# A nanobody against a NIPSNAP domain protein

The starting design is a 126-residue nanobody that sits across helices and strands of its target, a NIPSNAP domain-containing protein from Actinomycetes. All structures and binding effects described here come from computation, not from measurement.

Target sequence: MFYEIRTEHARPGRGAELARYLDETVIPLHREQGMQVVGSFTGAADTVVWIRRFEDDADRERILEAVHQDPRCAAPAAAVSALTSDPAATIRLVPTAGSALR

Starting design: QVQLVETGGGLVQPGGSLRLSCTASGFAIRNSDSRWVRQAPGKGLEWLSGILRSNNKATYADSVKGRFTISRDNAKNTLYLQMNSLQPDDTAVYFCAAYVRRRPPDLGVVLDSYYWGQGTQVTVSS

The predicted pose of the binder on its target:
């Protein structure tokens, strides 16, 4: 299992708008497809971060394929792209022995 | 560097056919989950069809099933939408999109996002 830290880069001044849209629309749709979304955060410079947990690469692929083929997810993906200036960046992480997240 | 360009739109009579092309640069189209969507005047985006990188499986919205066919030509790095039996309600701007995963050297992160074309207009009218 691993965590994926996904950083969205909102256009200047659009960070709060992007965070609301992720919380109200994007994240619920991903959860409906079985994604474990651990949390979402606003950061400096109009960044918005959301953290996903996967059992393995096959689990990640299955869930993302379901999202990519879900008709309800097309307009939200376009809206996120319109609110962002750069491609989202991801980092894969594994909890330390002392981490409360498992 | 990543770019998608749609071509093949235009004016067509009801019952006619068009083939849209979406040419990718900066990545291999075979390695993306790709899709076609459209936006009719005054309407939201409608998902039409998608094709998965992993198994080349094509899926379609009920509104276009049997009339539209998604395909790709990896040698030309191009995604296609064959549209048959076109009707006035198919009038829209058509967009392709590809979900692309890239590992730039020196960044220590994966870039993992949708890229969109600029769109091509299809008008179905007498």
């Amino acid at each position: 299992m691993f965590y994926e830290i996904r950083t969205e880069h909102a256009r200047p001044g659009r960070g709060a708008e992007l965070a609301r849209y992720l919380d109200e629309t994007v994240i619920p749709l991903h959860r409906e497809q079985g994604m474990q979304v651990v949390g979402s955060f606003t950061g400096a410079a109009d960044t918005v971060v959301w953290i996903r947990r996967f059992e393995d690469d096959a689990d990640r692929e299955r869930i993302l394929e379901a999202v990519h083929q879900d008709p309800r997810c097309a307009a939200p993906a376009a809206a996120v792209s319109a609110l962002t200036s750069d491609p989202a960046a991801t980092i894969r992480l594994v909890p330390t022995a002392g981490s409360a997240l498992r | 560097q990543v770019q998608l360009v749609e071509t093949g739109g235009g004016l067509v009579q009801p019952g006619g056919s068009l083939r849209l092309s979406c040419t990718a640069s900066g990545f291999a189209i075979r390695n993306s989950d790709s899709r076609w969507v459209r936006q009719a005047p005054g309407k939201g985006l409608e998902w039409l069809s998608g094709i998965l990188r992993s198994n080349n499986k094509a899926t379609y919205a009920d509104s276009v099933k049997g009339r539209f066919t998604i395909s790709r030509d990896n040698a030309k790095n191009t995604l296609y939408l064959q549209m048959n039996s076109l009707q006035p309600d198919d009038t829209a701007v058509y967009f392709c999109a590809a979900y692309v995963r890239r590992r730039p050297p020196d960044l220590g992160v994966v870039l993992d996002s949708y890229y969109w074309g600029q769109g091509t207009q299809v008008t179905v009218s007498s």

Numbering runs sequentially along each chain and follows no antibody scheme. The binder's CDR1 and CDR2 loops, with framework residues L45, W47 and W116, face the target's helices between E61 and S81. CDR3 also touches these helices, pairs its backbone with target A88 and T90, and reaches target R6 and R60. Each design is made from the running best, initially this starting design, and compared with it.

## CDR2 and CDR3 across the helices and strands

The model predicts that R to K at position 53, in CDR2, leaves the interface about as strong as before. Arginine forms a salt bridge with target E61, whereas lysine keeps the charge but finds no lasting partner. The bridge appears to contribute little, and the starting design remains the running best.

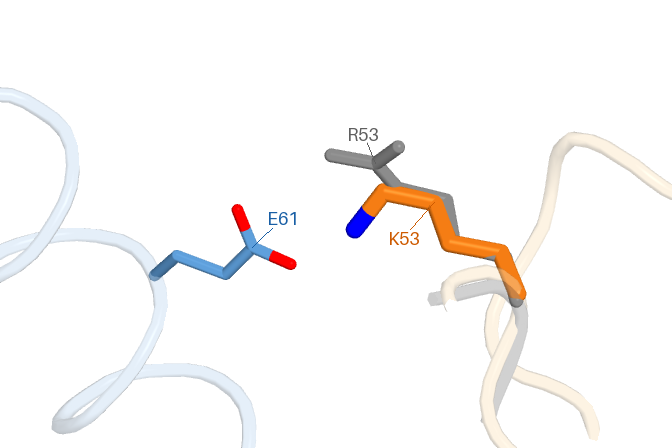
R to K at position 53 beside target E61, with the old side chain gray, the new one orange and the target blue. Here and below, any dashes link polar atoms that lie close in one sampled model; only those that persist from model to model count as bonds in the text.

Following L to N at position 111, in CDR3, the target is expected to be bound worse than by the running best. Leucine rests against target A89, but the polar asparagine makes no stable contact. The binder also shifts, and its Y99 loses a hydrogen bond to target R6. Leucine may help seat the loop, and it stays.

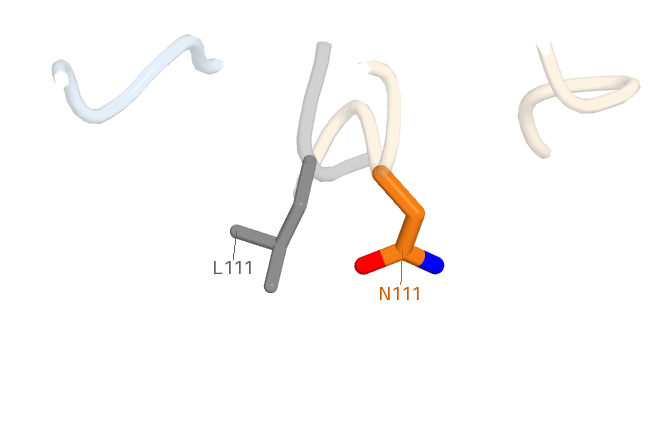
L to N at position 111, with the old binder laid onto the new pose.

Here Y to W at position 114, in CDR3, is examined, and predicted binding is enhanced. Both rings lie against target H68 and A77, so the likely gain is that the larger indole covers the same patch more fully. Binder R35 also gains a hydrogen bond to the backbone of target H68. This design becomes the running best.

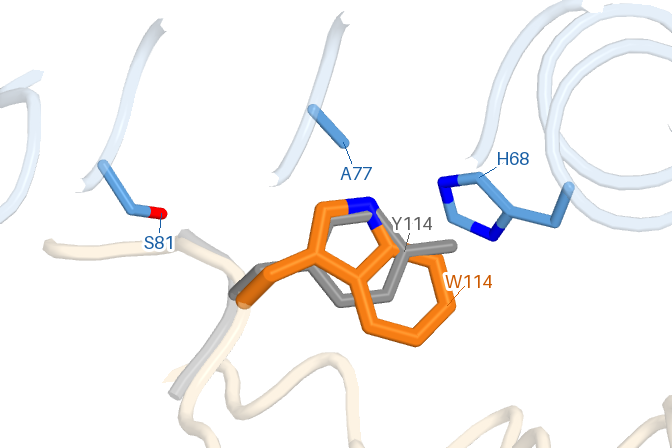
Y to W at position 114, with target H68, A77 and S81.

For D to L at position 112, in CDR3, predicted affinity is severely compromised. Aspartate forms salt bridges with target R6 and R60, and its backbone hydrogen-bonds to R6 and A88. Leucine retains only the backbone bond to A88. Depriving two arginines of their negative partner probably explains the loss, and D112 is kept.

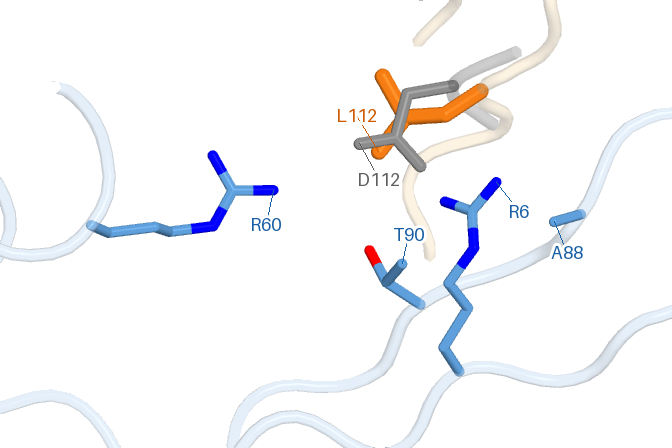
D to L at position 112, with target R6, R60, A88 and T90.

With V to W at position 110 in place, modelled binding stays level. This CDR3 residue holds target T90 through its backbone, and the bond between the two main chains survives. The side chain seems to matter little, so the running best keeps valine.

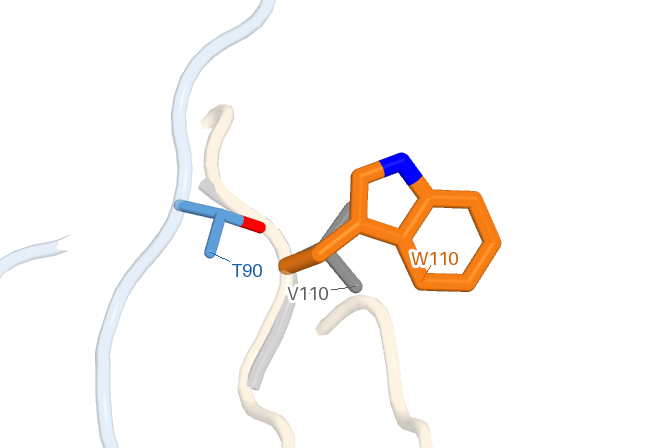
V to W at position 110, with target T90.

T to L at position 59, in CDR2, is flagged for a predicted loss of affinity. Threonine touches target Q69 and hydrogen-bonds to it, while leucine can only touch it. Q69 finds other hydrogen bonds, but binder W47 loses contact with target A74, and binder L52 with Q69. The cost may lie in this disturbed packing as much as in the missing hydroxyl. The replacement is dropped.

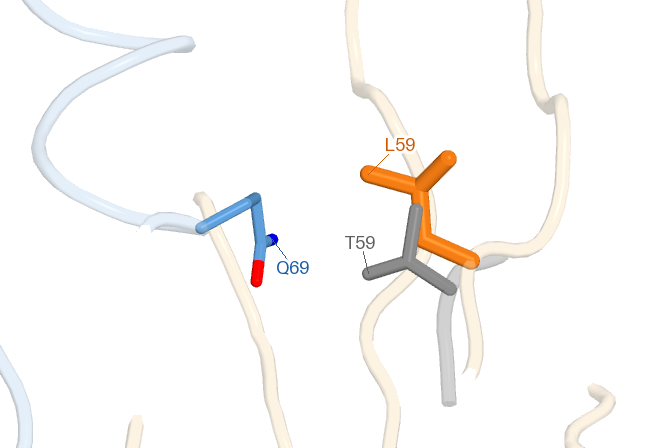
T to L at position 59, with target Q69.

The model says R to H at position 53 leaves the predicted strength of the interface intact. The salt bridge with target E61 gives way to a glancing contact, again suggesting that this charge pair is dispensable. The running best is unchanged.

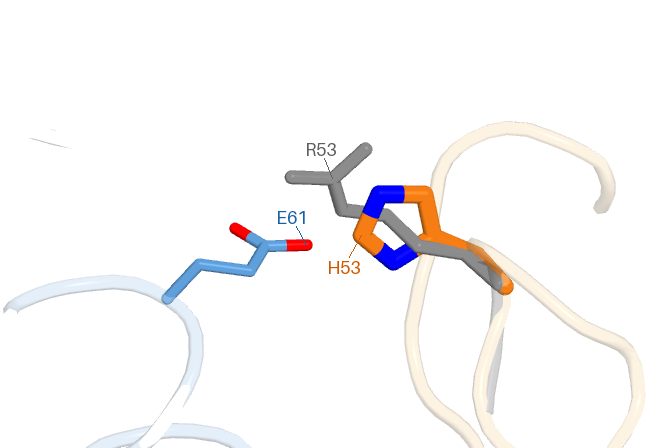
R to H at position 53, with target E61.

## CDR3 and CDR1 around target R6 and H68

Following W to H at position 114, the target is predicted to be bound less well than by the running best. The smaller ring still meets target A77 but no longer H68, and binder R35 loses its contacts with target H68 and A74. A large ring here seems to support its neighbour as well as cover the target. W114 stays.

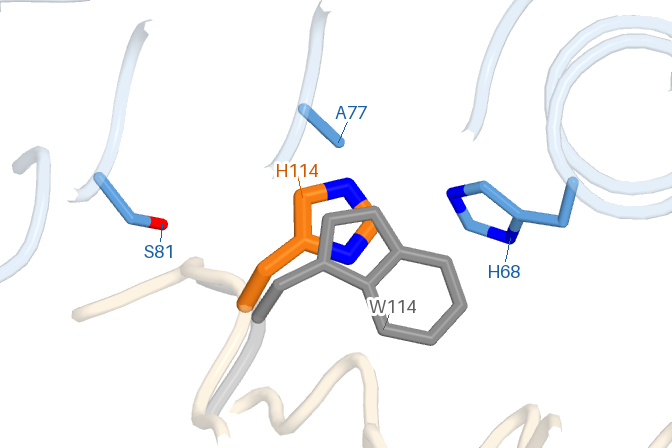
W to H at position 114, with target H68, A77 and S81.

Next comes S to D at position 113, in CDR3, which enhances computed binding. Serine simply lies against target P87. Aspartate keeps that contact and adds a salt bridge to target R6 and a hydrogen bond to the backbone of target A88. These gains apparently outweigh the like charges now close together, binder D113 near target E8 and binder D112 near target E4. D113 joins W114 in the running best.

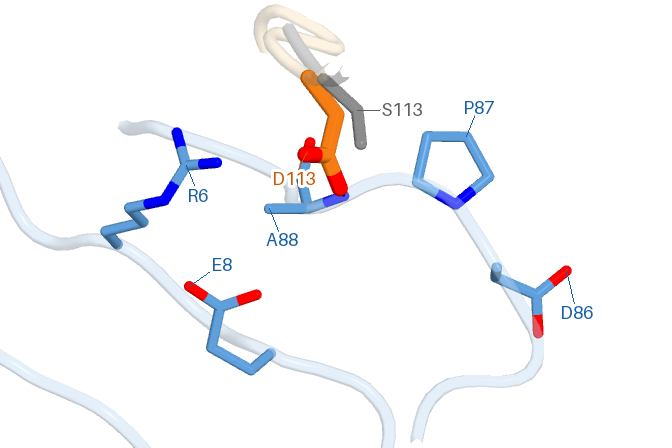
S to D at position 113, with target R6, E8, D86, P87 and A88.

For R to W at position 35, in CDR1, predicted affinity is improved. Arginine hydrogen-bonds to the backbone of target H68 and touches target A74. Tryptophan does both and also presses against target H68 and A77. An indole offers a hydrogen-bond donor on a broad nonpolar face, which plausibly suits this alanine-rich surface. Binder K57 and T59 lose hydrogen bonds to target Q69, yet the design becomes the running best.

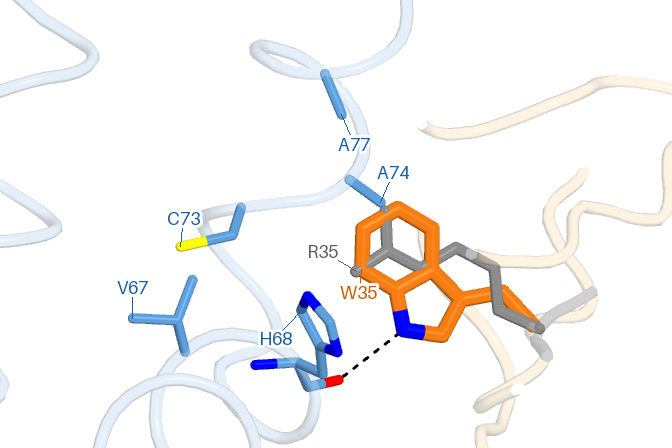
R to W at position 35, with target V67, H68, C73, A74 and A77.

With D to L at position 112 made in this newer background, predicted binding falls sharply. Aspartate bridges target R6 and R60, but the leucine variant cannot be placed reliably on the target, so its contacts are unknown. The neighbouring binder D113 apparently cannot stand in for D112, which is retained.

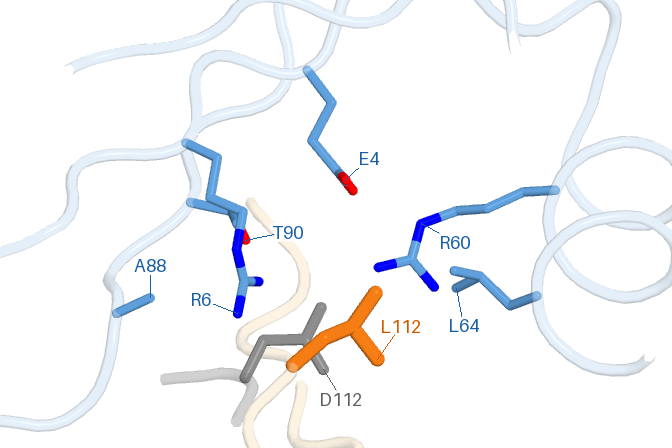
D to L at position 112, with the variant laid onto the earlier design's pose near target E4, R6, R60 and A88.

W to Q at position 114 is flagged for a large predicted loss of affinity. Glutamine touches target A77 and hydrogen-bonds to its backbone, but gives up target H68. Binder W35 also loses its hydrogen bond to H68 and its packing against target A74 and A77. As with histidine, position 35 suffers when 114 shrinks, suggesting that the two work together. The running best keeps W114.

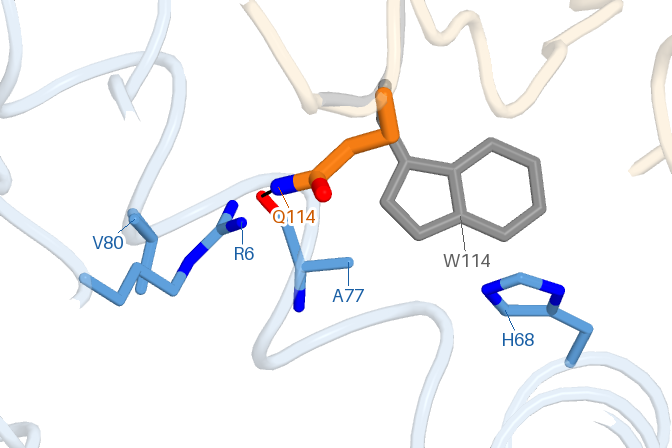
W to Q at position 114, with target R6, H68, A77 and V80.

## CDR2 beside target E61 to Q69

The model predicts that T to H at position 59 neither strengthens nor weakens the interface. Threonine now only grazes target Q69, and histidine restores both packing and a hydrogen bond. An added bond need not bring a net gain, perhaps because water serves these polar groups equally well. T59 stays.

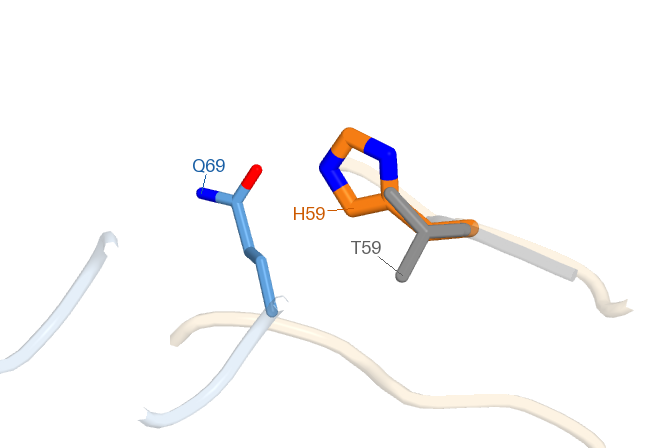
T to H at position 59, with target Q69.

Following R to H at position 53 in the present background, the target is expected to be bound about as well as by the running best. Histidine again only brushes target E61, although binder R101 now takes over the salt bridge. Binder D112 also loses its backbone bond to target A88. The replacement is not carried forward.

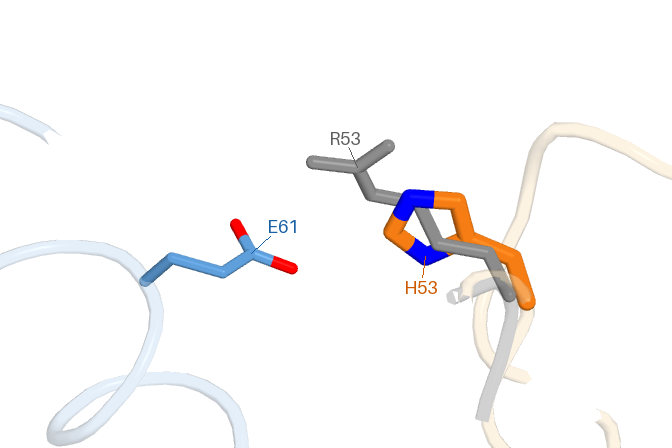
R to H at position 53, beside target E61.

Here N to G at position 56 is examined, and predicted binding is essentially unaffected. Neither residue makes a lasting contact with the target, so removing the side chain presumably takes little from the interface. Asparagine remains.

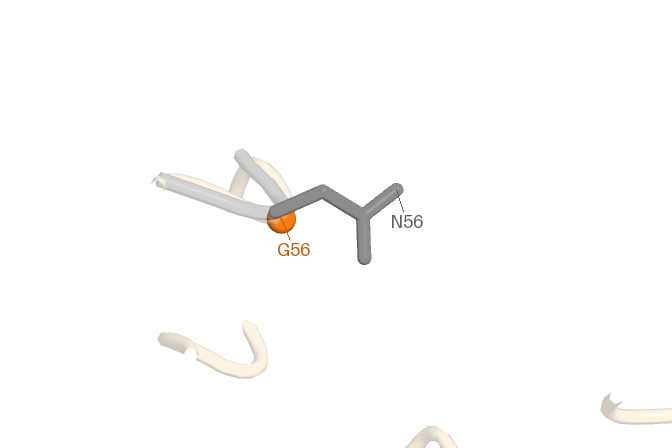
N to G at position 56 of the binder.

For S to K at position 54, predicted affinity is about unaltered. Serine hydrogen-bonds to target E65, whereas lysine lies against target E61 and forms a salt bridge with it. One polar contact seems to be traded for another of similar worth, and serine is kept.

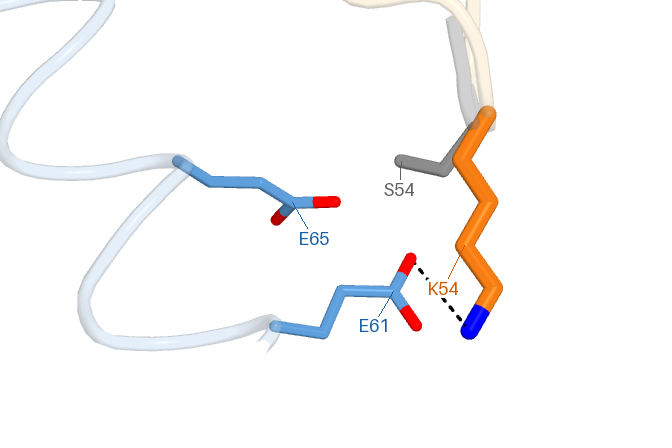
S to K at position 54, with target E61 and E65.

## The strand contact and CDR1

With V to S at position 109 in place, in CDR3, computed binding stays level. Valine touches target A89 and I91, and the smaller serine reaches only I91. The lost contact appears to be minor, and the running best does not change.

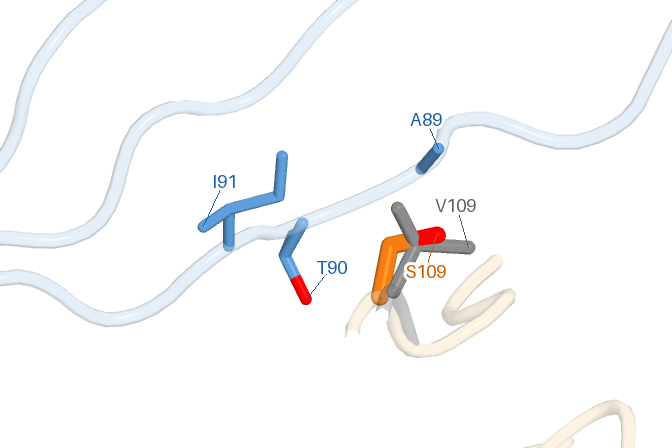
V to S at position 109, with target A89, T90 and I91.

D to L at position 33, in CDR1, is flagged for lower predicted affinity. Both side chains lie against target H68, but only aspartate hydrogen-bonds to it. Binder L52 also loses contact with target Q69. The histidine seems to prefer a polar partner here, and D33 stays.

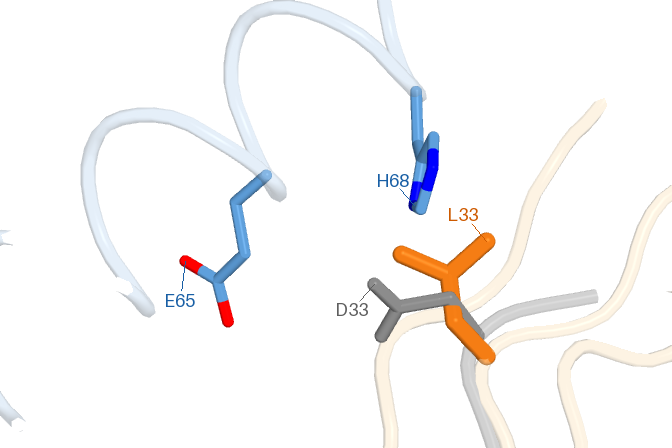
D to L at position 33, with target E65 and H68.

## The whole interface

The best design overall carries Y to W at position 114, S to D at position 113 and R to W at position 35. It is predicted to bind far better than the starting design, and its interface is modelled with confidence.

Final design: QVQLVETGGGLVQPGGSLRLSCTASGFAIRNSDSWWVRQAPGKGLEWLSGILRSNNKATYADSVKGRFTISRDNAKNTLYLQMNSLQPDDTAVYFCAAYVRRRPPDLGVVLDDWYWGQGTQVTVSS

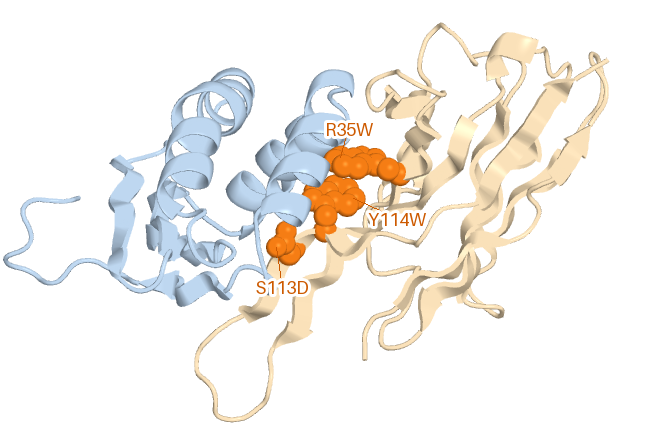
The final complex, with the target pale blue, the binder pale orange and the side chains that differ from the start as orange spheres.

The predictions favor a binder that serves two patches of this target. The helical surface around target H68, A74 and A77 prefers large aromatic side chains, tryptophan at binder positions 35 and 114, with aspartate at 33 as a hydrogen-bond partner for H68. Target R6 and R60 call for negative charge, with binder D112 bridging both and D113 reinforcing the hold on R6. Nearby, the predictions favor nonpolar leucine at binder position 111, beside the backbone pairing with target T90.

Binder positions 53, 54, 56, 109 and 110 tolerate the replacements tried without predicted gain, and 59 accepts threonine or histidine. The predictions argue against leucine at 33 or 59, asparagine at 111 and histidine at 114, and most strongly against glutamine at 114 or exchanging the charge at 112 for leucine.